Mutations in a minibinder against NADH-quinone oxidoreductase

The target was NADH-quinone oxidoreductase, possibly a single domain of it, from a candidate division Zixibacteria bacterium.

Target sequence: MQNEQLVSQLVEKFGAQAEKVELNPAQPALVVDKSILVEFLKQIKEDENFKIDYLSCISAVDYLENGMEMNYHLCSIELRYKLTVKVKLDREKPEVPTIREIHPGADWHEREAWELFGIDIKGHPNLKTLLLPEDWKDGWPMRRDWEGNDDFVKMPEF

Starting binder sequence: MEEIRKYVKYVYQLAEDSDVDLEDLIEQVRDLGLFAYEESDNEEIRFFAQMMYNIYENALENGLESDNKLLIRLRLQKLQEIIEANQ

Co-folded model of the target and the binder:
Amino acid sequence: MQNEQLVSQLVEKFGAQAEKVELNPAQPALVVDKSILVEFLKQIKEDENFKIDYLSCISAVDYLENGMEMNYHLCSIELRYKLTVKVKLDREKPEVPTIREIHPGADWHEREAWELFGIDIKGHPNLKTLLLPEDWKDGWPMRRDWEGNDDFVKMPEF
Amino acid sequence: MEEIRKYVKYVYQLAEDSDVDLEDLIEQVRDLGLFAYEESDNEEIRFFAQMMYNIYENALENGLESDNKLLIRLRLQKLQEIIEANQ
């Protein structure tokens, strides 16, 4: 109930640039255009009615010919709202602005999205591999059409 | 710290096992994240452990489409590296 009111207020405030996705009362979601992403996240963080101030994680999805998607999973610590913000990306040139100035915790997740999917994080100061080897040259392992192998991953011996 | 390392190795072995269901594995990775967060007082370990918990709790709530066993092994390898760097 409280989350349904949240989505309605956000759609009212942001109009055509915030589109309600499938309603899940436990996990409400909005699609926003990448061009307003940073400003949108700033406004919902700073607005006393929303206080969406915690980024729990980012997930990326490769839908092949249907493009790619960045998902920002957020909440309000105080007000207990949960919200997923979705950004649709062109698979041929997948790019999105960094949100690190709004949510510093995004930094690690953004680097993962880049190294695993090849999503260009515009404005990120340090796009270097985190999980993959330093000189990785074998493509984007989380893309659904990736054809490499996983022999490079080994657990250190104790 | 030794308990965290043993748990990481156990979950990594599950991730290599083709008979282990992905959702069951994700539950184990989420639980490992919580365990490492609660058992360590090291800031870097706690940050990464909390991030793993958040990722996999979200996967269990919202769907598994962004996850596979390779990614889980990569994150487990990174957690082990962080643990060893902070001994």

All structures and changes in binding were predicted by computation, and none was confirmed by measurement.

Trial 1 changed binder arginine 5 to isoleucine, glutamate 61 to proline, arginine 73 to histidine and lysine 78 to arginine. On the target, Arg5 had touched Phe158, Glu61 had bonded with Gln27 and Lys82, Arg73 had paired with Asp150, and Lys78 had met Trp108, Leu130 and Leu131. For this variant, the interface was predicted to bind far worse. Pro61 made no lasting contact, His73 moved to target Val153, and Arg78 left target Trp108. Losing both salt bridges probably contributed.

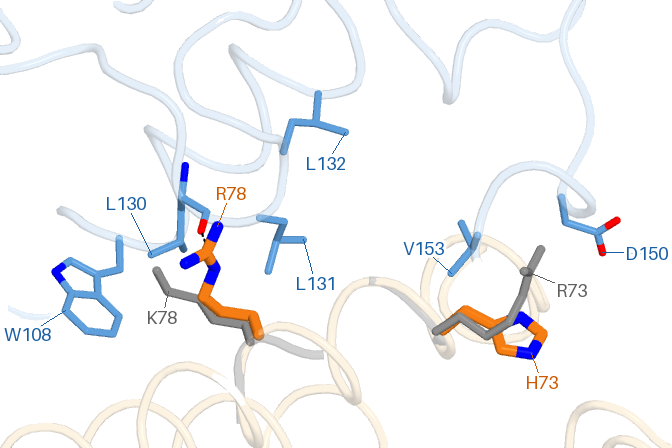
Lysine 78 to arginine and arginine 73 to histidine near target Leu131 and Asp150, with old side chains gray, new ones orange and target residues blue. The close-ups each come from a single predicted structure, whose polar contacts are dashed; the text follows the consensus of the predictions, so the two can differ.

Trial 2 changed glutamate 65 to arginine and leucine 74 to phenylalanine. Glu65 had rested on target Val61, and Leu74 against target Leu131, Leu132, Phe152 and Val153. Adding these mutations was expected to make binding much weaker. Arg65 only grazed target Tyr63, while Phe74 kept the leucine's partners and added Leu116. The ring may have crowded this hydrophobic pocket, though the contacts did not explain so large a drop.

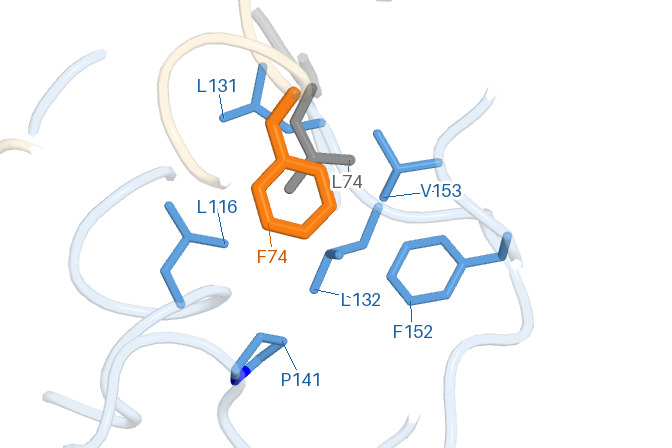
Leucine 74 to phenylalanine among target Leu116, Leu131, Leu132, Phe152 and Val153.

Trial 3 changed asparagine 54 to leucine, glutamate 61 to arginine, serine 66 to proline and glutamine 77 to arginine. The old residues had hydrogen-bonded to the target at Tyr54 and Ser56, at Gln27, at Ala60 and at Lys154, respectively, and Glu61 had also paired with Lys82. The set was modelled as a large downgrade. Arg77 kept its bond, but Leu54 and Pro66 lost theirs, and Arg61 put a positive charge beside target Lys82, probably replacing attraction with repulsion.

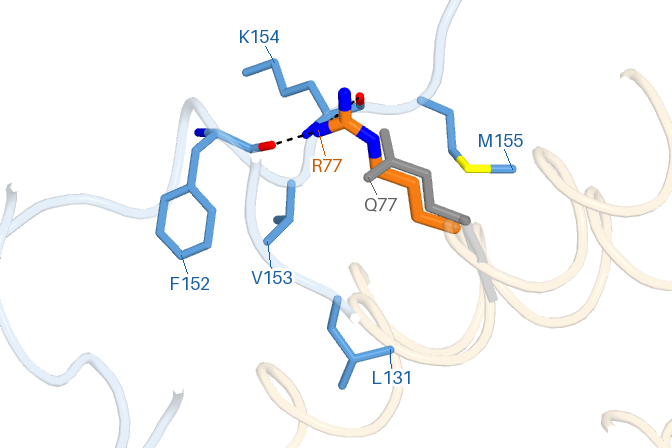
Glutamine 77 to arginine beside target Val153, Lys154 and Met155.

Trial 4 changed isoleucine 55 to valine, leucine 70 to isoleucine, leucine 71 to glutamate and glutamate 84 to serine. The first three had touched target His109, Asp150 and Met142, respectively, while Glu84 had no regular partner. The predicted interface bound worse. Ile70 added target Trp146, but the shorter Val55 scarcely reached His109, and Glu71 set a charge against the nonpolar Met142. Either of the latter changes could have been costly.

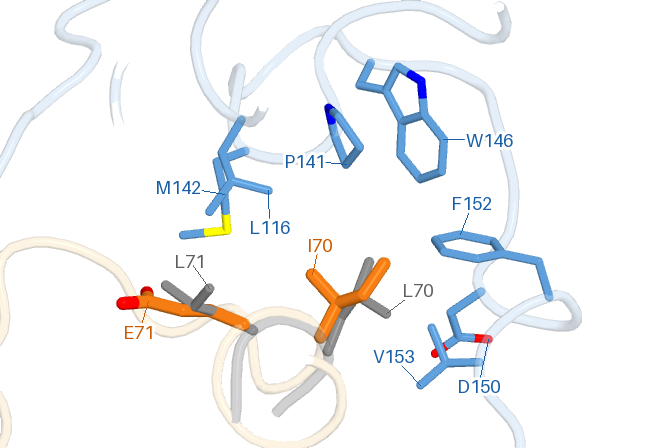
Leucine 70 to isoleucine and leucine 71 to glutamate near target Met142, Trp146 and Asp150.

Trial 5 changed tyrosine 12 to asparagine and glutamate 65 to aspartate. Tyr12 had lain along target Val153 to Met155, hydrogen-bonding to the backbone, and Glu65 had touched target Val61. These mutations were expected to weaken binding. Both replacements largely lost touch with the target, and the Arg73 salt bridge disappeared. Asparagine was probably too small to cover the loop as the ring had.

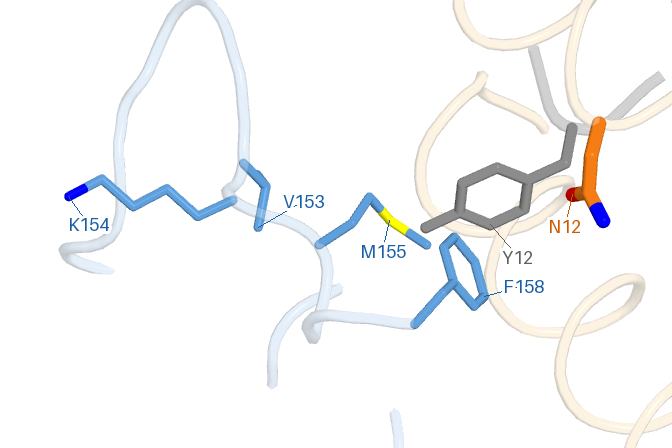
Tyrosine 12 to asparagine near target Val153, Lys154, Met155 and Phe158.

Trial 6 changed glutamine 50 to valine and glutamine 80 to tyrosine. Gln50 had brushed target Tyr54, and Gln80 had lain against target Met155, Pro156 and Phe158. The pair was computed to be roughly neutral for binding. Val50 remained marginal and Tyr80 kept Met155 and Pro156, suggesting room for a ring there. The parent sequence was retained.

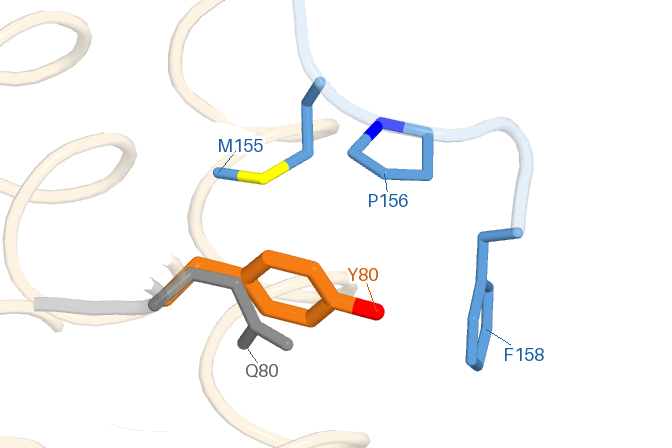
Glutamine 80 to tyrosine beside target Met155, Pro156 and Phe158.

Trial 7 changed arginine 5 to phenylalanine, tyrosine 12 to leucine, leucine 74 to methionine and isoleucine 82 to tryptophan. On the target, Arg5 had touched Phe158, Tyr12 the Val153 loop and Leu74 the Leu131 pocket, while Ile82 had skimmed Trp108. This variant was predicted to bind worse. Met74 stayed in the pocket and Trp82 reached target Trp108 and Leu130, but Phe5 and Leu12 disengaged and the Arg73 salt bridge broke. Those losses apparently outweighed the added packing.

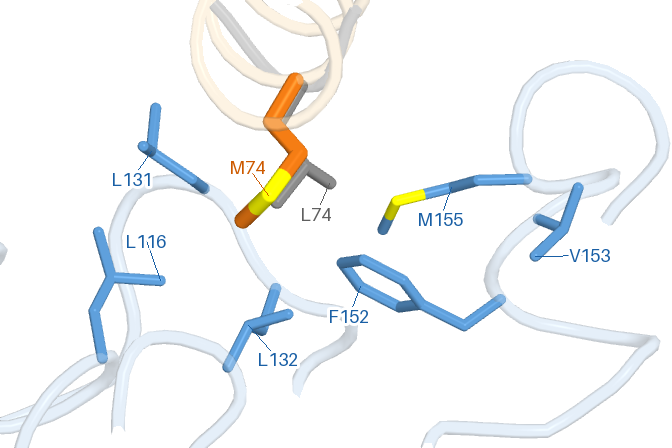
Leucine 74 to methionine among target Leu116, Leu131, Leu132 and Phe152.

Trial 8 changed arginine 5 to lysine, lysine 9 to valine, phenylalanine 48 to methionine and glutamine 80 to phenylalanine. Arg5, Lys9 and Gln80 had all touched target Phe158, and Phe48 had met target Trp108. Adding these mutations was expected to tighten binding, and the variant became the parent sequence. Lys5 and Val9, joined by Lys6, contacted Phe158, Phe80 covered target Pro156 to Phe158, and Met48 kept Trp108. A more hydrophobic cradle for the target's tail may have helped, but no mutation was tested alone.

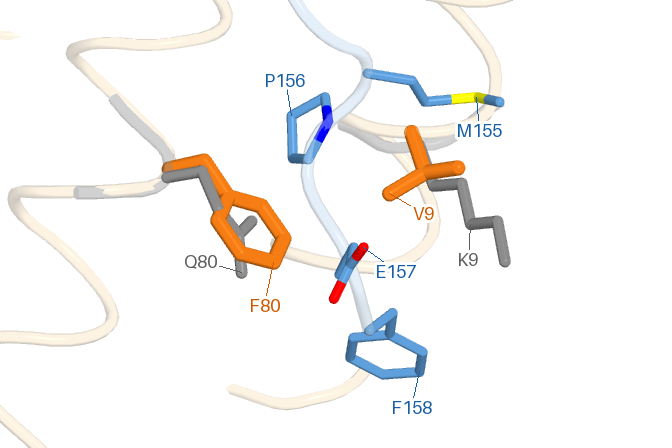
Glutamine 80 to phenylalanine and lysine 9 to valine around target Pro156, Glu157 and Phe158.

Trial 9 changed tyrosine 12 to valine, serine 66 to leucine, leucine 71 to aspartate and arginine 75 to tyrosine. On the target, Tyr12 had spanned Val153 to Pro156, Ser66 had lightly touched the Ser59 region, Leu71 had met Met142, and Arg75 had paired with Glu112. The set was modelled as a severe downgrade. Val12 lost the backbone bonds, Leu66 had no partner, and Asp71 placed a charge against Met142. Tyr75 hydrogen-bonded to target Trp108 and Glu112, which apparently could not offset these changes and the lost salt bridge.

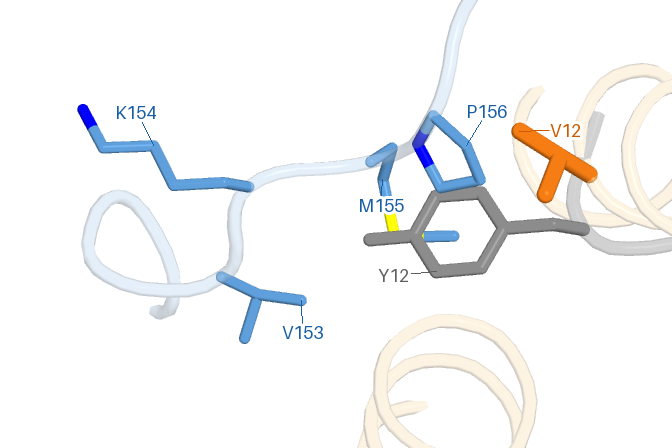
Tyrosine 12 to valine beside target Val153 through Pro156.

Trial 10 changed tyrosine 12 to proline and glutamine 77 to leucine. Both old residues had hydrogen-bonded to the backbone of target Lys154. The predicted interface bound worse. Each replacement touched only target Met155, and neither side chain could supply the missing bonds. Proline may also have strained the first helix.

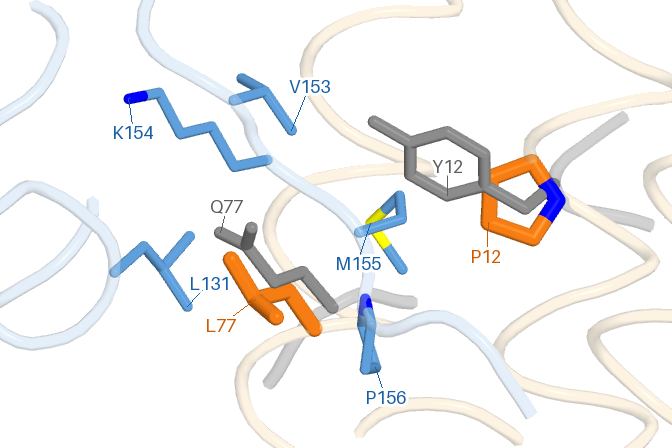
Tyrosine 12 to proline and glutamine 77 to leucine near target Lys154 and Met155.

Trial 11 changed arginine 73 to phenylalanine and glutamine 77 to glutamate. Arg73 had paired with target Asp150, and Gln77 had bonded to the target's Lys154 backbone. These mutations were expected to weaken binding. Both new residues leaned on target Val153, and Glu77 kept the backbone bond, so the lost salt bridge was a plausible cause.

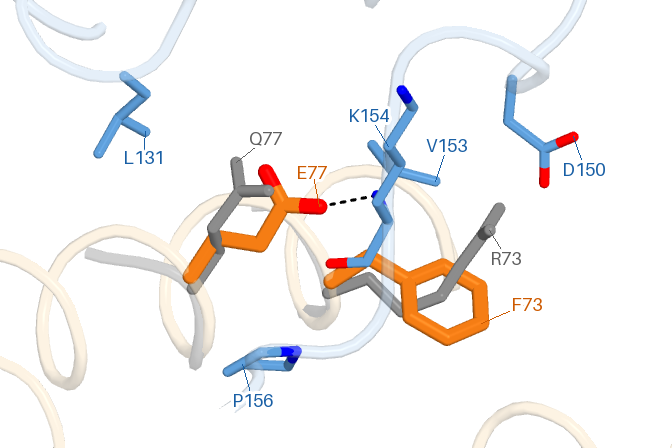
Glutamine 77 to glutamate and arginine 73 to phenylalanine near target Asp150, Val153 and Lys154.

Trial 12 changed glutamate 61 to leucine and serine 66 to proline. Glu61 had paired with target Lys82, while Ser66 had made only glancing contacts. The pair was computed to be a large downgrade. Leu61 lay against target Gln27 and His73, and Pro66 had no lasting partner. These polar surroundings probably suited leucine poorly, although proline could also have disturbed the start of the fourth helix.

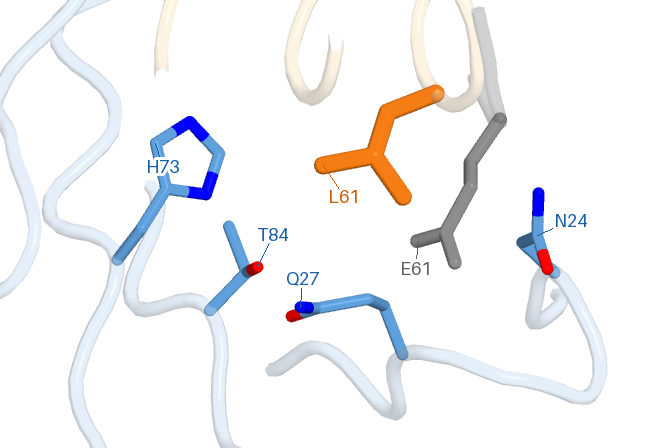
Glutamate 61 to leucine near target Gln27 and His73, with the old binder overlaid on the new pose.

Trial 13 changed tyrosine 56 to arginine and glutamate 61 to aspartate. Tyr56 had no regular target partner, and Glu61 had paired with target Lys82. This variant was predicted to bind better and became the parent sequence. Asp61 gave up that salt bridge, hydrogen-bonded to target Ser59 and His73, and touched target Asn71. The shorter acid seemed to fit this polar patch, but an indirect effect of Arg56, which made no steady contact, remained possible.

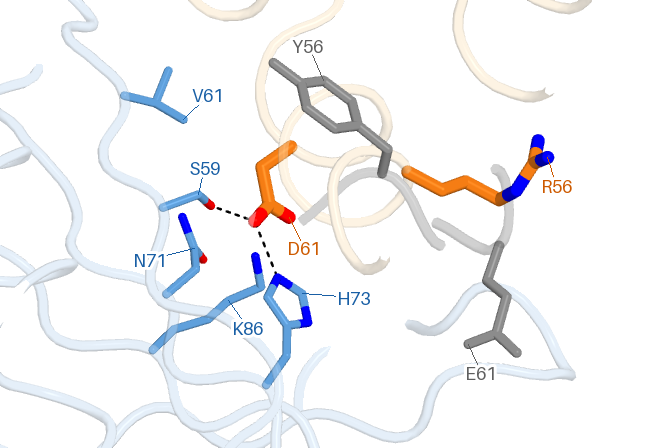
Glutamate 61 to aspartate and tyrosine 56 to arginine, with target Ser59, Asn71 and His73 and the old binder overlaid on the new pose.

Trial 14 changed tyrosine 12 to phenylalanine, asparagine 54 to phenylalanine, glutamate 57 to proline and isoleucine 83 to valine. On the target, Tyr12 and Asn54 had bonded to the Lys154 and Ser56 backbones, Glu57 had touched Cys57 and His73, and Ile83 had no partner. These mutations were expected to weaken binding. Both phenylalanines packed against the target but lost the hydrogen bonds. Pro57 disengaged and may have distorted the third helix, since Asp61 also lost target Ser59 and Asn71.

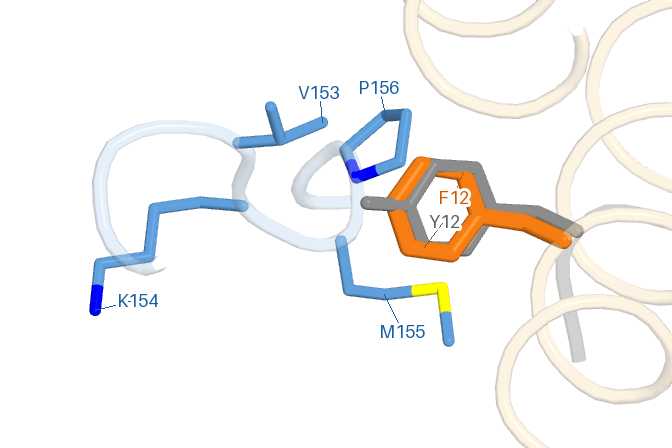
Tyrosine 12 to phenylalanine along target Val153 through Pro156.

Trial 15 changed lysine 5 to tryptophan and lysine 78 to valine. Lys5 had touched target Phe158, while Lys78 had met target Leu130 and Leu131 and bonded to the Leu130 backbone. The pair was modelled as a downgrade. Val78 kept the packing without the bond, Trp5 left Phe158, and Tyr12 lost its backbone bond. A looser hold on the target's tail was one likely cause.

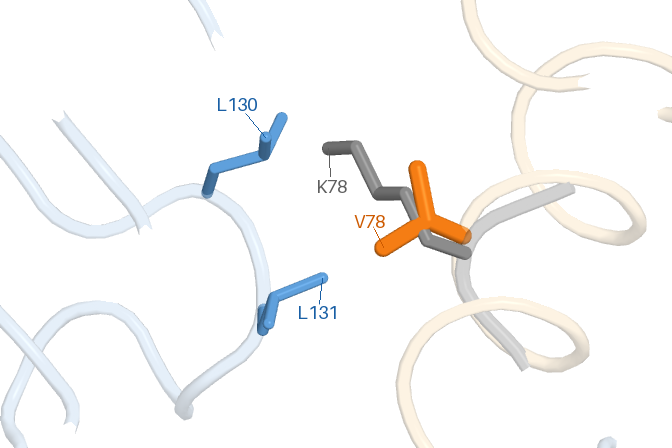
Lysine 78 to valine beside target Leu130 and Leu131.

The best design came from trial 13. It carried Lys5, Val9, Met48, Arg56, Asp61 and Phe80, had a confidently modelled interface, and was predicted to bind better than the start.

Final binder sequence: MEEIKKYVVYVYQLAEDSDVDLEDLIEQVRDLGLFAYEESDNEEIRFMAQMMYNIRENALDNGLESDNKLLIRLRLQKLFEIIEANQ

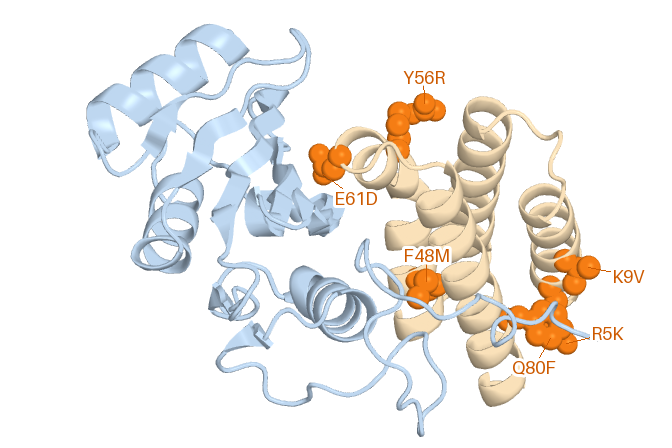
The final complex, with the target pale blue, the binder pale orange and side chains differing from the start as orange spheres.

The predictions favored hydrophobic packing secured by polar contacts, though mutations always came in groups, leaving individual preferences uncertain. Binder Val9 and Phe80 covered the target's tail around Phe158, Leu74 filled the Leu131 pocket, and Phe47, Met48 and Met51 lay against target Trp108. The favored designs kept Asn54, Gln77 and Lys78 for hydrogen bonds to the target backbone, and Tyr12 for both its ring and its hydroxyl. They also kept Arg73 and Arg75 opposite target Asp150 and Glu112, and the best placed a short acid at position 61, beside target Ser59 and His73. The predictions disfavored variants that replaced Tyr12 or put proline in the interface helices, an acid at 71, an aromatic ring at 5 or 74, or leucine or arginine at 61.